Designing a minibinder for NifU

The bacterial nitrogen fixation protein NifU poses a mixed chemical problem: greasy side chains and cysteines lie among polar and charged groups. A binder must cover the former without stranding the latter, and this one has 71 residues in three helices with which to do it.

Target sequence: METVSATDTKENVRAMLSESGYSDTAIDYYIKQPNMGSLADANQISELTGQCGDTMKVYLKMTDNIIEDAKIQVLGCPGAISAAMVAMEMIKGMTIKEARKITDRDIFRRLVEIPDQKQHCIRLAVKTMNKAFDEISPL

Starting binder: SEEEERKEQILQQLNSILFAIADFLSQDIEKALELFEEAKEEFKDLVSEEEFDEAEERALKKLERQREENQ

Here is the predicted structure of the unmutated complex.
């Protein structure tokens, strides 16, 4: 038996997100959630709660000055999940200096499209990872 | 362990689905509850009733927060 078949529910969610203005790319990040979760060997963990109540908890495995691995737990809307998945994907293999240069627009470009009222979800993802960077290497 | 990671993934999928329903249907609670019931049936062999009820409670709190923001 396949785990989590939930096919009808996933189709309903995809349709709702598409109707709301999410691109297929953003929806795929939301459904697949490739970077959702924790890291047992994380040596940096940081958490932030946004104004909408969405929470993000980022787990980084730092080796020297390089982000070797990154995962994030998100309890929040599809925009927050999609933005967080992209953010974690982008920073793997970067130095902190490189990762700090990632802007809201860089993440939005990777998502292709999300509703305007969800743009703050991208900012939450950027703020959450930058909080982790500041705790490792204060500016 | 693998079994702990798999259970965590299933519960996170459940949470994300219920939160998406709550976010999209914050102004149509009857429809949101219908989709929660559909999810409950699809997850009945994957999560306990208690685990589902906890996820549903979190999603309902999110729905109420969004309704208050739209007032």
């Amino acid at each position: 038996m396949e785990t989590v078949s939930a096919t009808d529910t996933k189709e309903n969610v995809r349709a709702m997100l598409s109707e709301s203005g999410y691109s297929d790319t953003a929806i795929d990040y939301y459904i697949k959630q490739p970077n959702m979760g924790s890291l047992a060997d994380a040596n940096q963990i940081s958490e932030l709660t946004g104004q909408c109540g969405d929470t993000m908890k980022v787990y980084l495995k730092m080796t020297d000055n390089i982000i070797e691995d990154a995962k994030i737990q998100v309890l929040g809307c599809p925009g927050a999940i999609s933005a967080a998945m992209v953010a974690m994907e982008m920073i793997k293999g970067m130095t902190i200096k490189e990762a700090r240069k990632i802007t809201d627009r860089d993440i939005f470009r990777r998502l292709v499209e999300i509703p305007d009222q969800k743009q703050h979800c991208i900012r939450l993802a950027v703020k959450t990872m930058n909080k982790a960077f500041d705790e490792i290497s204060p500016l | 362990s693998e079994e702990e990671e798999r259970k965590e993934q299933i519960l996170q999928q459940l949470n994300s689905i219920l939160f998406a329903i709550a976010d999209f249907l914050s102004q149509d609670i009857e429809k949101a509850l219908e989709l929660f019931e559909e999810a409950k049936e699809e997850f009945k062999d994957l999560v306990s009733e208690e685990e589902f009820d906890e996820a549903e409670e979190r999603a309902l709190k999110k729905l109420e927060r969004q309704r208050e923001e739209n007032q």

Every structure and verdict here comes from computer modelling, with nothing measured at the bench. Each variant is built from, and compared with, the best design so far, called the baseline. Edited residues are always the binder's, and the partners they contact are the target's.

1. Problem: Phe24, in helix 1, rests against target Met16 and Ser20. Is Phe24→Ile predicted to make a poorer binder? Solution: No, a better one, and it becomes the baseline. Ile24 contacts Met16 and Leu17, and binder Leu35 also reaches Met16. A compact, branched side chain probably fits this greasy patch better than a ring.

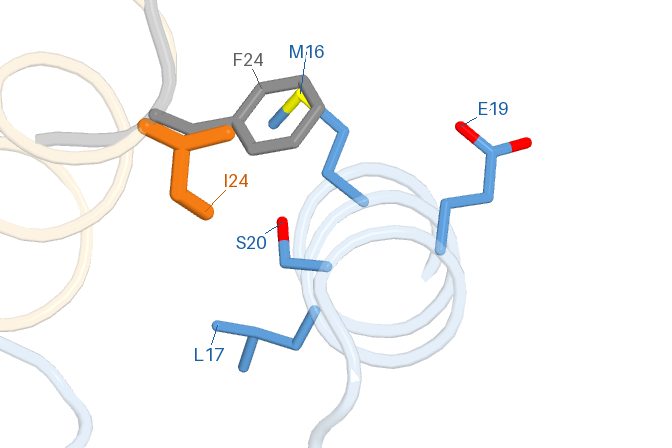
Phe24→Ile beside target Met16, Leu17 and Ser20, with the old side chain gray, the new one orange and target residues blue. These views use one predicted model apiece and draw its polar contacts as dashes; the text goes by what most predictions agree on, which may be fewer bonds.

2. Problem: How do Asp23→Lys, Leu35→Met and Glu42→Leu affect recognition? Asp23 touches target Cys77 and Pro78 and forms a salt bridge with Lys118. In helix 2, Leu35 touches Met16 and Glu42 hydrogen-bonds to Asp8 and Thr9. Solution: Predicted recognition suffers badly, with no reliable binding arrangement. Lysine may repel Lys118, and leucine's side chain cannot hydrogen-bond, but neither effect is isolated.

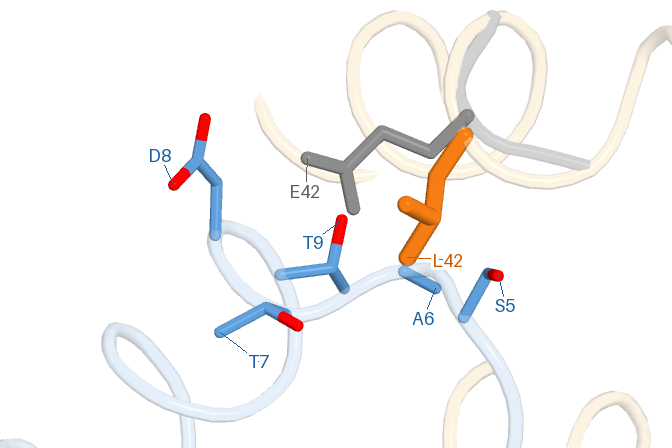
Glu42→Leu, overlaid on the baseline pose, near target Ala6, Asp8 and Thr9.

3. Problem: Ser16 hydrogen-bonds to target Tyr30 and Gln33, Asp23 pairs with Lys118, and Glu38 hydrogen-bonds to Asn12. Which binds more tightly, the baseline or a variant with Ser16→Tyr, Asp23→Met and Glu38→Asn? Solution: The baseline, by a wide predicted margin. The variant cannot be placed confidently, perhaps because methionine forfeits the salt bridge or tyrosine crowds serine's spot.

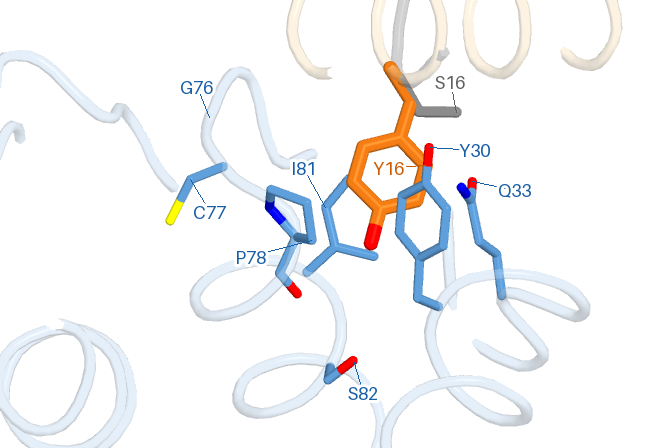
Ser16→Tyr, overlaid on the baseline pose, near target Tyr30, Gln33 and Pro78.

4. Problem: Ile17 touches target Lys10, Ala20 sits against Tyr30 and Pro78, and Glu42 bonds to Asp8 and Thr9. Do Ile17→Asp, Ala20→Trp and Glu42→Arg make a poorer binder? Solution: Yes, a far poorer one is predicted, with no dependable pose. Tryptophan may overfill alanine's space, though either charge change could contribute.

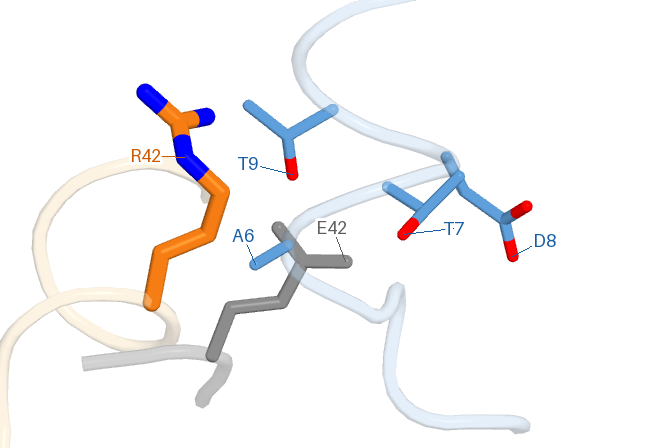
Glu42→Arg near target Ala6, Asp8 and Thr9.

5. Problem: Asp28, in the loop after helix 1, has no lasting target contact. What does Asp28→Ser do to recognition? Solution: Predicted recognition suffers. Ser28 only grazes Met16, while binder Asp23 loses Cys77 and Pro78 and Ile24 loses Leu17, despite gains elsewhere. The loop may help position the helix.

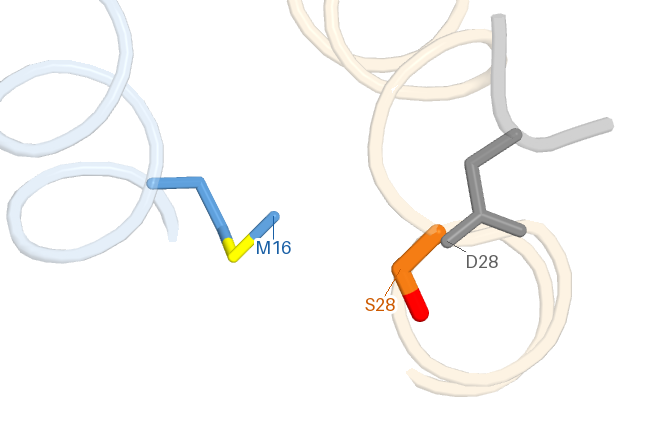
Asp28→Ser near target Met16, with the old binder overlaid on the new pose.

6. Problem: Ile17 touches target Lys10, Phe19 covers Leu75 and Gly76, and Leu63 in helix 3 has no steady partner. Compare Ile17→Leu, Phe19→Gly and Leu63→Ala together with the baseline: which binds more tightly? Solution: The baseline is predicted to. Leu17 meets Thr9, but Gly19 merely brushes Pro78. Glycine removes a hydrophobic cover and tends to loosen helices, making it the likeliest cause.

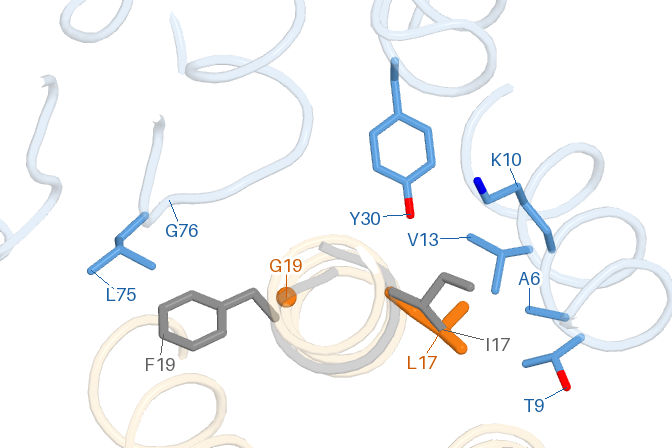
Ile17→Leu and Phe19→Gly near target Thr9, Lys10, Leu75 and Gly76.

7. Problem: Glu42 bonds to target Thr9 but lies near the like-charged Asp8. In helix 3, Lys62 pairs with Asp54 and Gln66 lacks a steady partner. Do Glu42→Asp, Lys62→Tyr and Gln66→Glu make a poorer binder? Solution: No, a better one is predicted, and all three enter the baseline. Asp42 keeps Thr9 and adds Ser5, still near Asp8. Tyr62 lightly touches Cys52, Asp54 and Cys77, Glu66 has no firm contact, and binder Arg65 gains Cys52. These modest changes do not clearly explain the improvement.

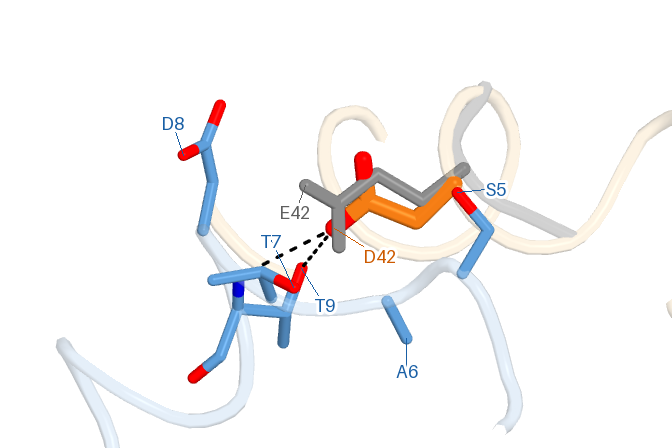
Glu42→Asp near target Ser5, Asp8 and Thr9.

8. Problem: Asn15 lies against target Leu75, Ile21 grazes Thr9 and Val13, and Asp23 pairs with Lys118. How does recognition respond to Asn15→Trp, Ile21→His and Asp23→Tyr? Solution: It is predicted to suffer severely, leaving no trustworthy pose. The salt bridge is forfeited again, although any of the new rings might also disturb packing.

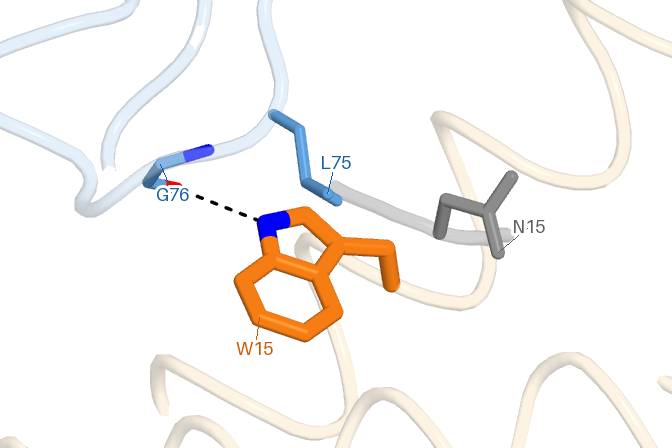
Asn15→Trp beside target Leu75 and Gly76.

9. Problem: Asp23 still touches target Cys77 and Pro78 and pairs with Lys118. Which binds more tightly, the baseline or Asp23→Lys alone? Solution: The baseline, by far, in the prediction. This edit suffices to erase a convincing pose, presumably by replacing attraction to Lys118 with repulsion. It could also account for variant 2.

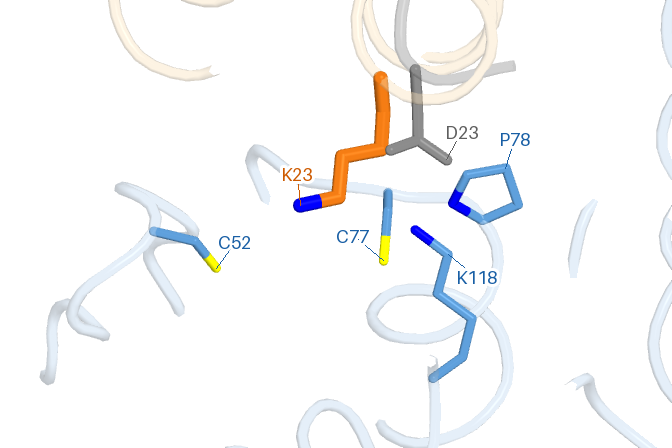
Asp23→Lys near target Cys77, Pro78 and Lys118.

10. Problem: Asp23 pairs with target Lys118, while Gln27 in helix 1 and Glu69 in helix 3 have no steady partners. Do Asp23→Glu, Gln27→Val and Glu69→Met make a poorer binder? Solution: No, the model favors this variant, which becomes the baseline. Glu23 keeps the salt bridge and hydrogen-bonds to Tyr22. Val27 contacts Met16 and Glu19, and Met69 contacts Cys52 and His120. Longer reach and extra nonpolar cover may both help, but the credit cannot be divided.

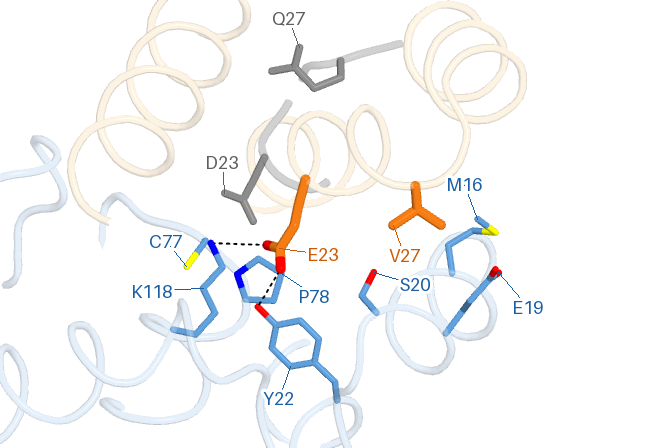
Asp23→Glu and Gln27→Val near target Met16, Glu19, Tyr22 and Lys118.

11. Problem: Ile17 now lies against target Ala6, Thr9 and Lys10, Val27 against Met16 and Glu19, and Asp42 bonds to Thr9. What do Ile17→Tyr, Val27→Ser and Asp42→Asn do to recognition? Solution: Predicted recognition falls sharply and the binder shifts. Tyr17 meets Thr9 and Val13, Ser27 loses contact, and Asn42 just skims Val4. The larger ring may displace helix 1 as the other contacts weaken.

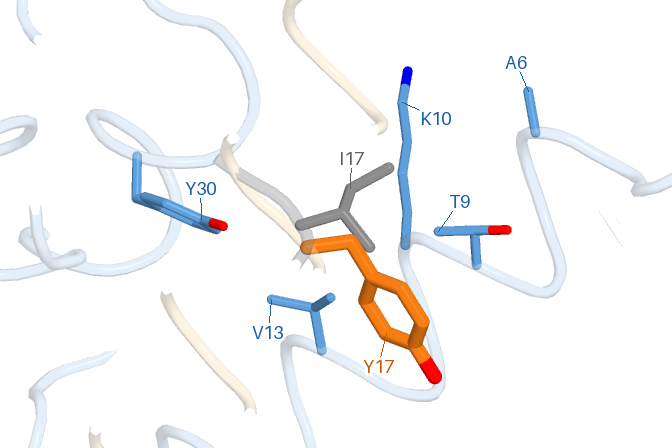
Ile17→Tyr near target Thr9, Lys10 and Val13.

12. Problem: Gln13 grazes target Ala6 and Lys10, Ile17 contacts both plus Thr9, and Met69 touches Cys52 and His120. Which binds more tightly, the baseline or Gln13→Glu with Ile17→Leu and Met69→Leu? Solution: Neither; they look equivalent in the model, so the baseline stays. Glu13 forms a salt bridge with Lys10, but Leu17 keeps only Thr9 and Leu69 scarcely reaches Gln51 and Cys52. The new charge pair may offset thinner packing.

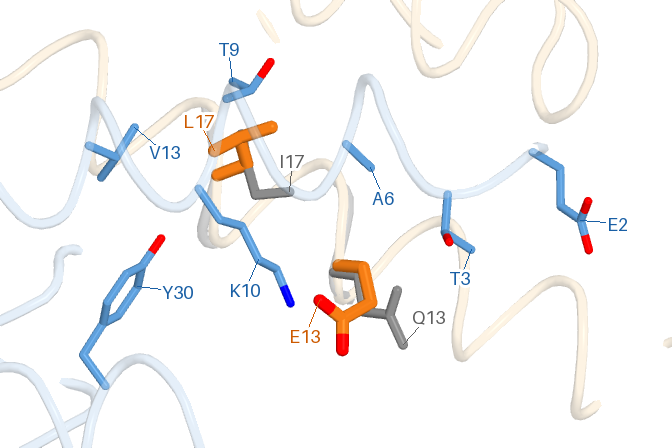
Gln13→Glu and Ile17→Leu near target Ala6, Thr9 and Lys10.

13. Problem: Gln9, early in helix 1, has no steady target partner. Does Gln9→Arg make a poorer binder? Solution: No, an equivalent one is predicted, and the baseline stays. Arg9 finds no partner either, so its charge probably faces solvent.

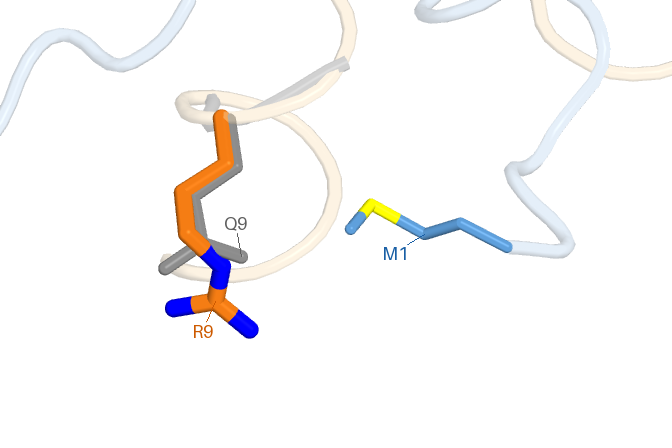
Gln9→Arg with target Met1.

14. Problem: Ala20 sits against target Tyr30 and Pro78, Tyr62 against Cys52, Asp54 and Cys77, and Arg65 against Cys52. How do Ala20→Leu, Tyr62→Phe and Arg65→Lys affect recognition? Solution: Predicted recognition suffers. Phe62 and Lys65 retain their partners, with Phe62 adding His120. Leu20 instead meets Val13 and Leu17, and binder Ser16 loses its bond to Gln33, suggesting that added bulk nudges helix 1.

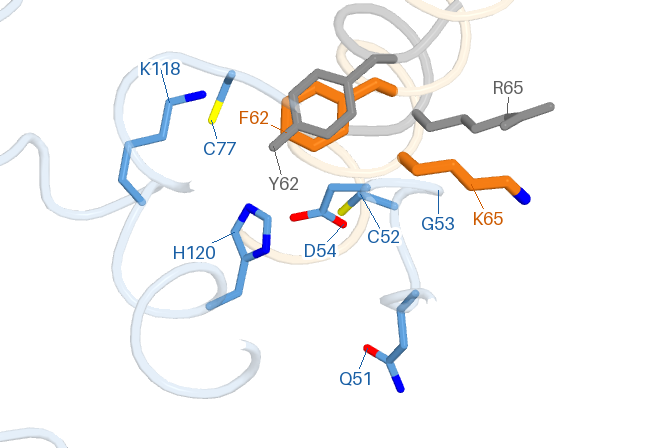
Tyr62→Phe and Arg65→Lys near target Cys52, Asp54, Cys77 and His120.

15. Problem: Asn15 touches target Leu75, Ala20 touches Tyr30 and Pro78, and Tyr62 covers Cys52, Asp54 and Cys77. Which binds more tightly, the baseline or Asn15→Arg with Ala20→Glu and Tyr62→Glu? Solution: The prediction strongly favors the baseline, and the variant has no credible pose. Glu20 would plausibly bury a charge, and Glu62 could repel Asp54.

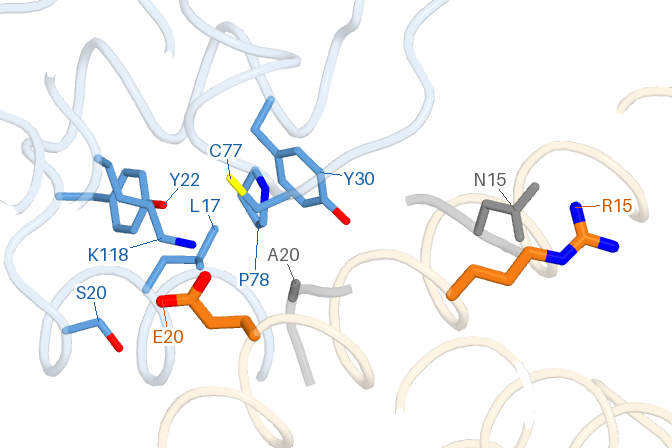
Ala20→Glu and Asn15→Arg with target Tyr22, Tyr30 and Pro78.

16. Problem: Gln13 grazes target Ala6 and Lys10, Ala20 touches Tyr30 and Pro78, and Glu23 bonds to Tyr22 and Lys118. Do Gln13→Asn, Ala20→Ile and Glu23→Ala make a poorer binder? Solution: Yes, a much poorer one is predicted, in a shifted pose. Asn13 and Ala23 lack steady partners, Ile20 meets Met16, Leu17 and Pro78, and binder Glu8 and Ser16 lose hydrogen bonds. Crowding and the missing acid probably both matter.

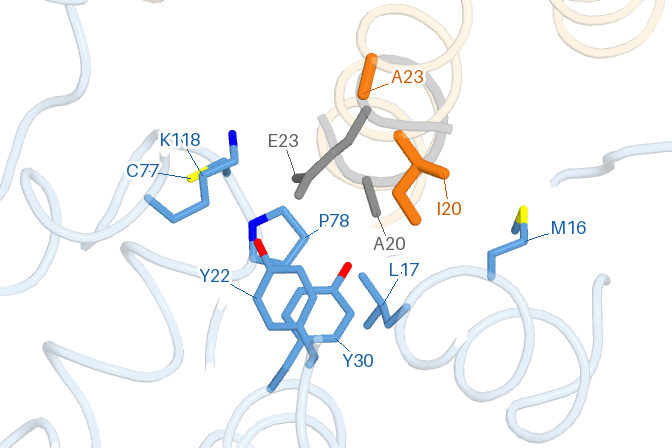
Ala20→Ile and Glu23→Ala near target Tyr22, Tyr30, Pro78 and Lys118.

The overall best is variant 10, predicted to bind far better than the start, with a confidently modelled interface. It carries Asp23→Glu, Phe24→Ile, Gln27→Val, Glu42→Asp, Lys62→Tyr, Gln66→Glu and Glu69→Met.

Final binder: SEEEERKEQILQQLNSILFAIAEILSVDIEKALELFEEAKEDFKDLVSEEEFDEAEERALKYLEREREMNQ

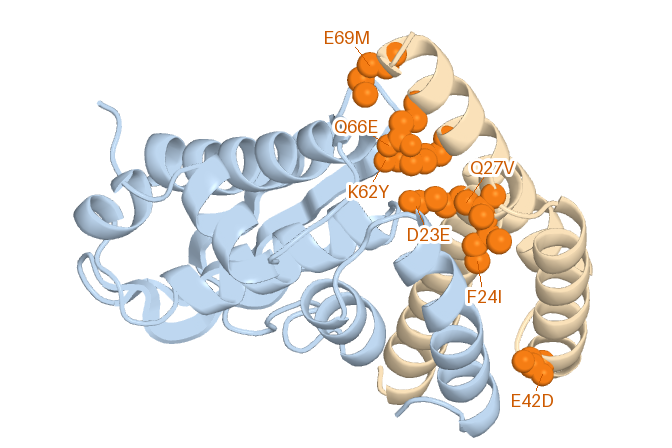
The final complex, target pale blue and binder pale orange, with side chains that differ from the start as orange spheres.

The predictions favor an acid at binder position 23, facing target Lys118, which binder Glu66 also pairs with in the final model. They favor compact nonpolar residues at binder positions 24 and 27 over target Met16, and an aliphatic residue at 17 beside Thr9. Binder Phe19 covers the target from Leu75 to Cys77, while Tyr62 and Met69 flank Cys52. Binder Ser16 and Asp42 supply hydrogen bonds to Gln33 and Thr9, respectively.

Above all, the predictions argue against lysine at binder position 23, and they also disfavor serine in place of loop Asp28. On the weaker evidence of combined edits, they argue against uncharged residues at 23, stripping the ring from 19, and enlarging Ala20 where it meets target Tyr30 and Pro78.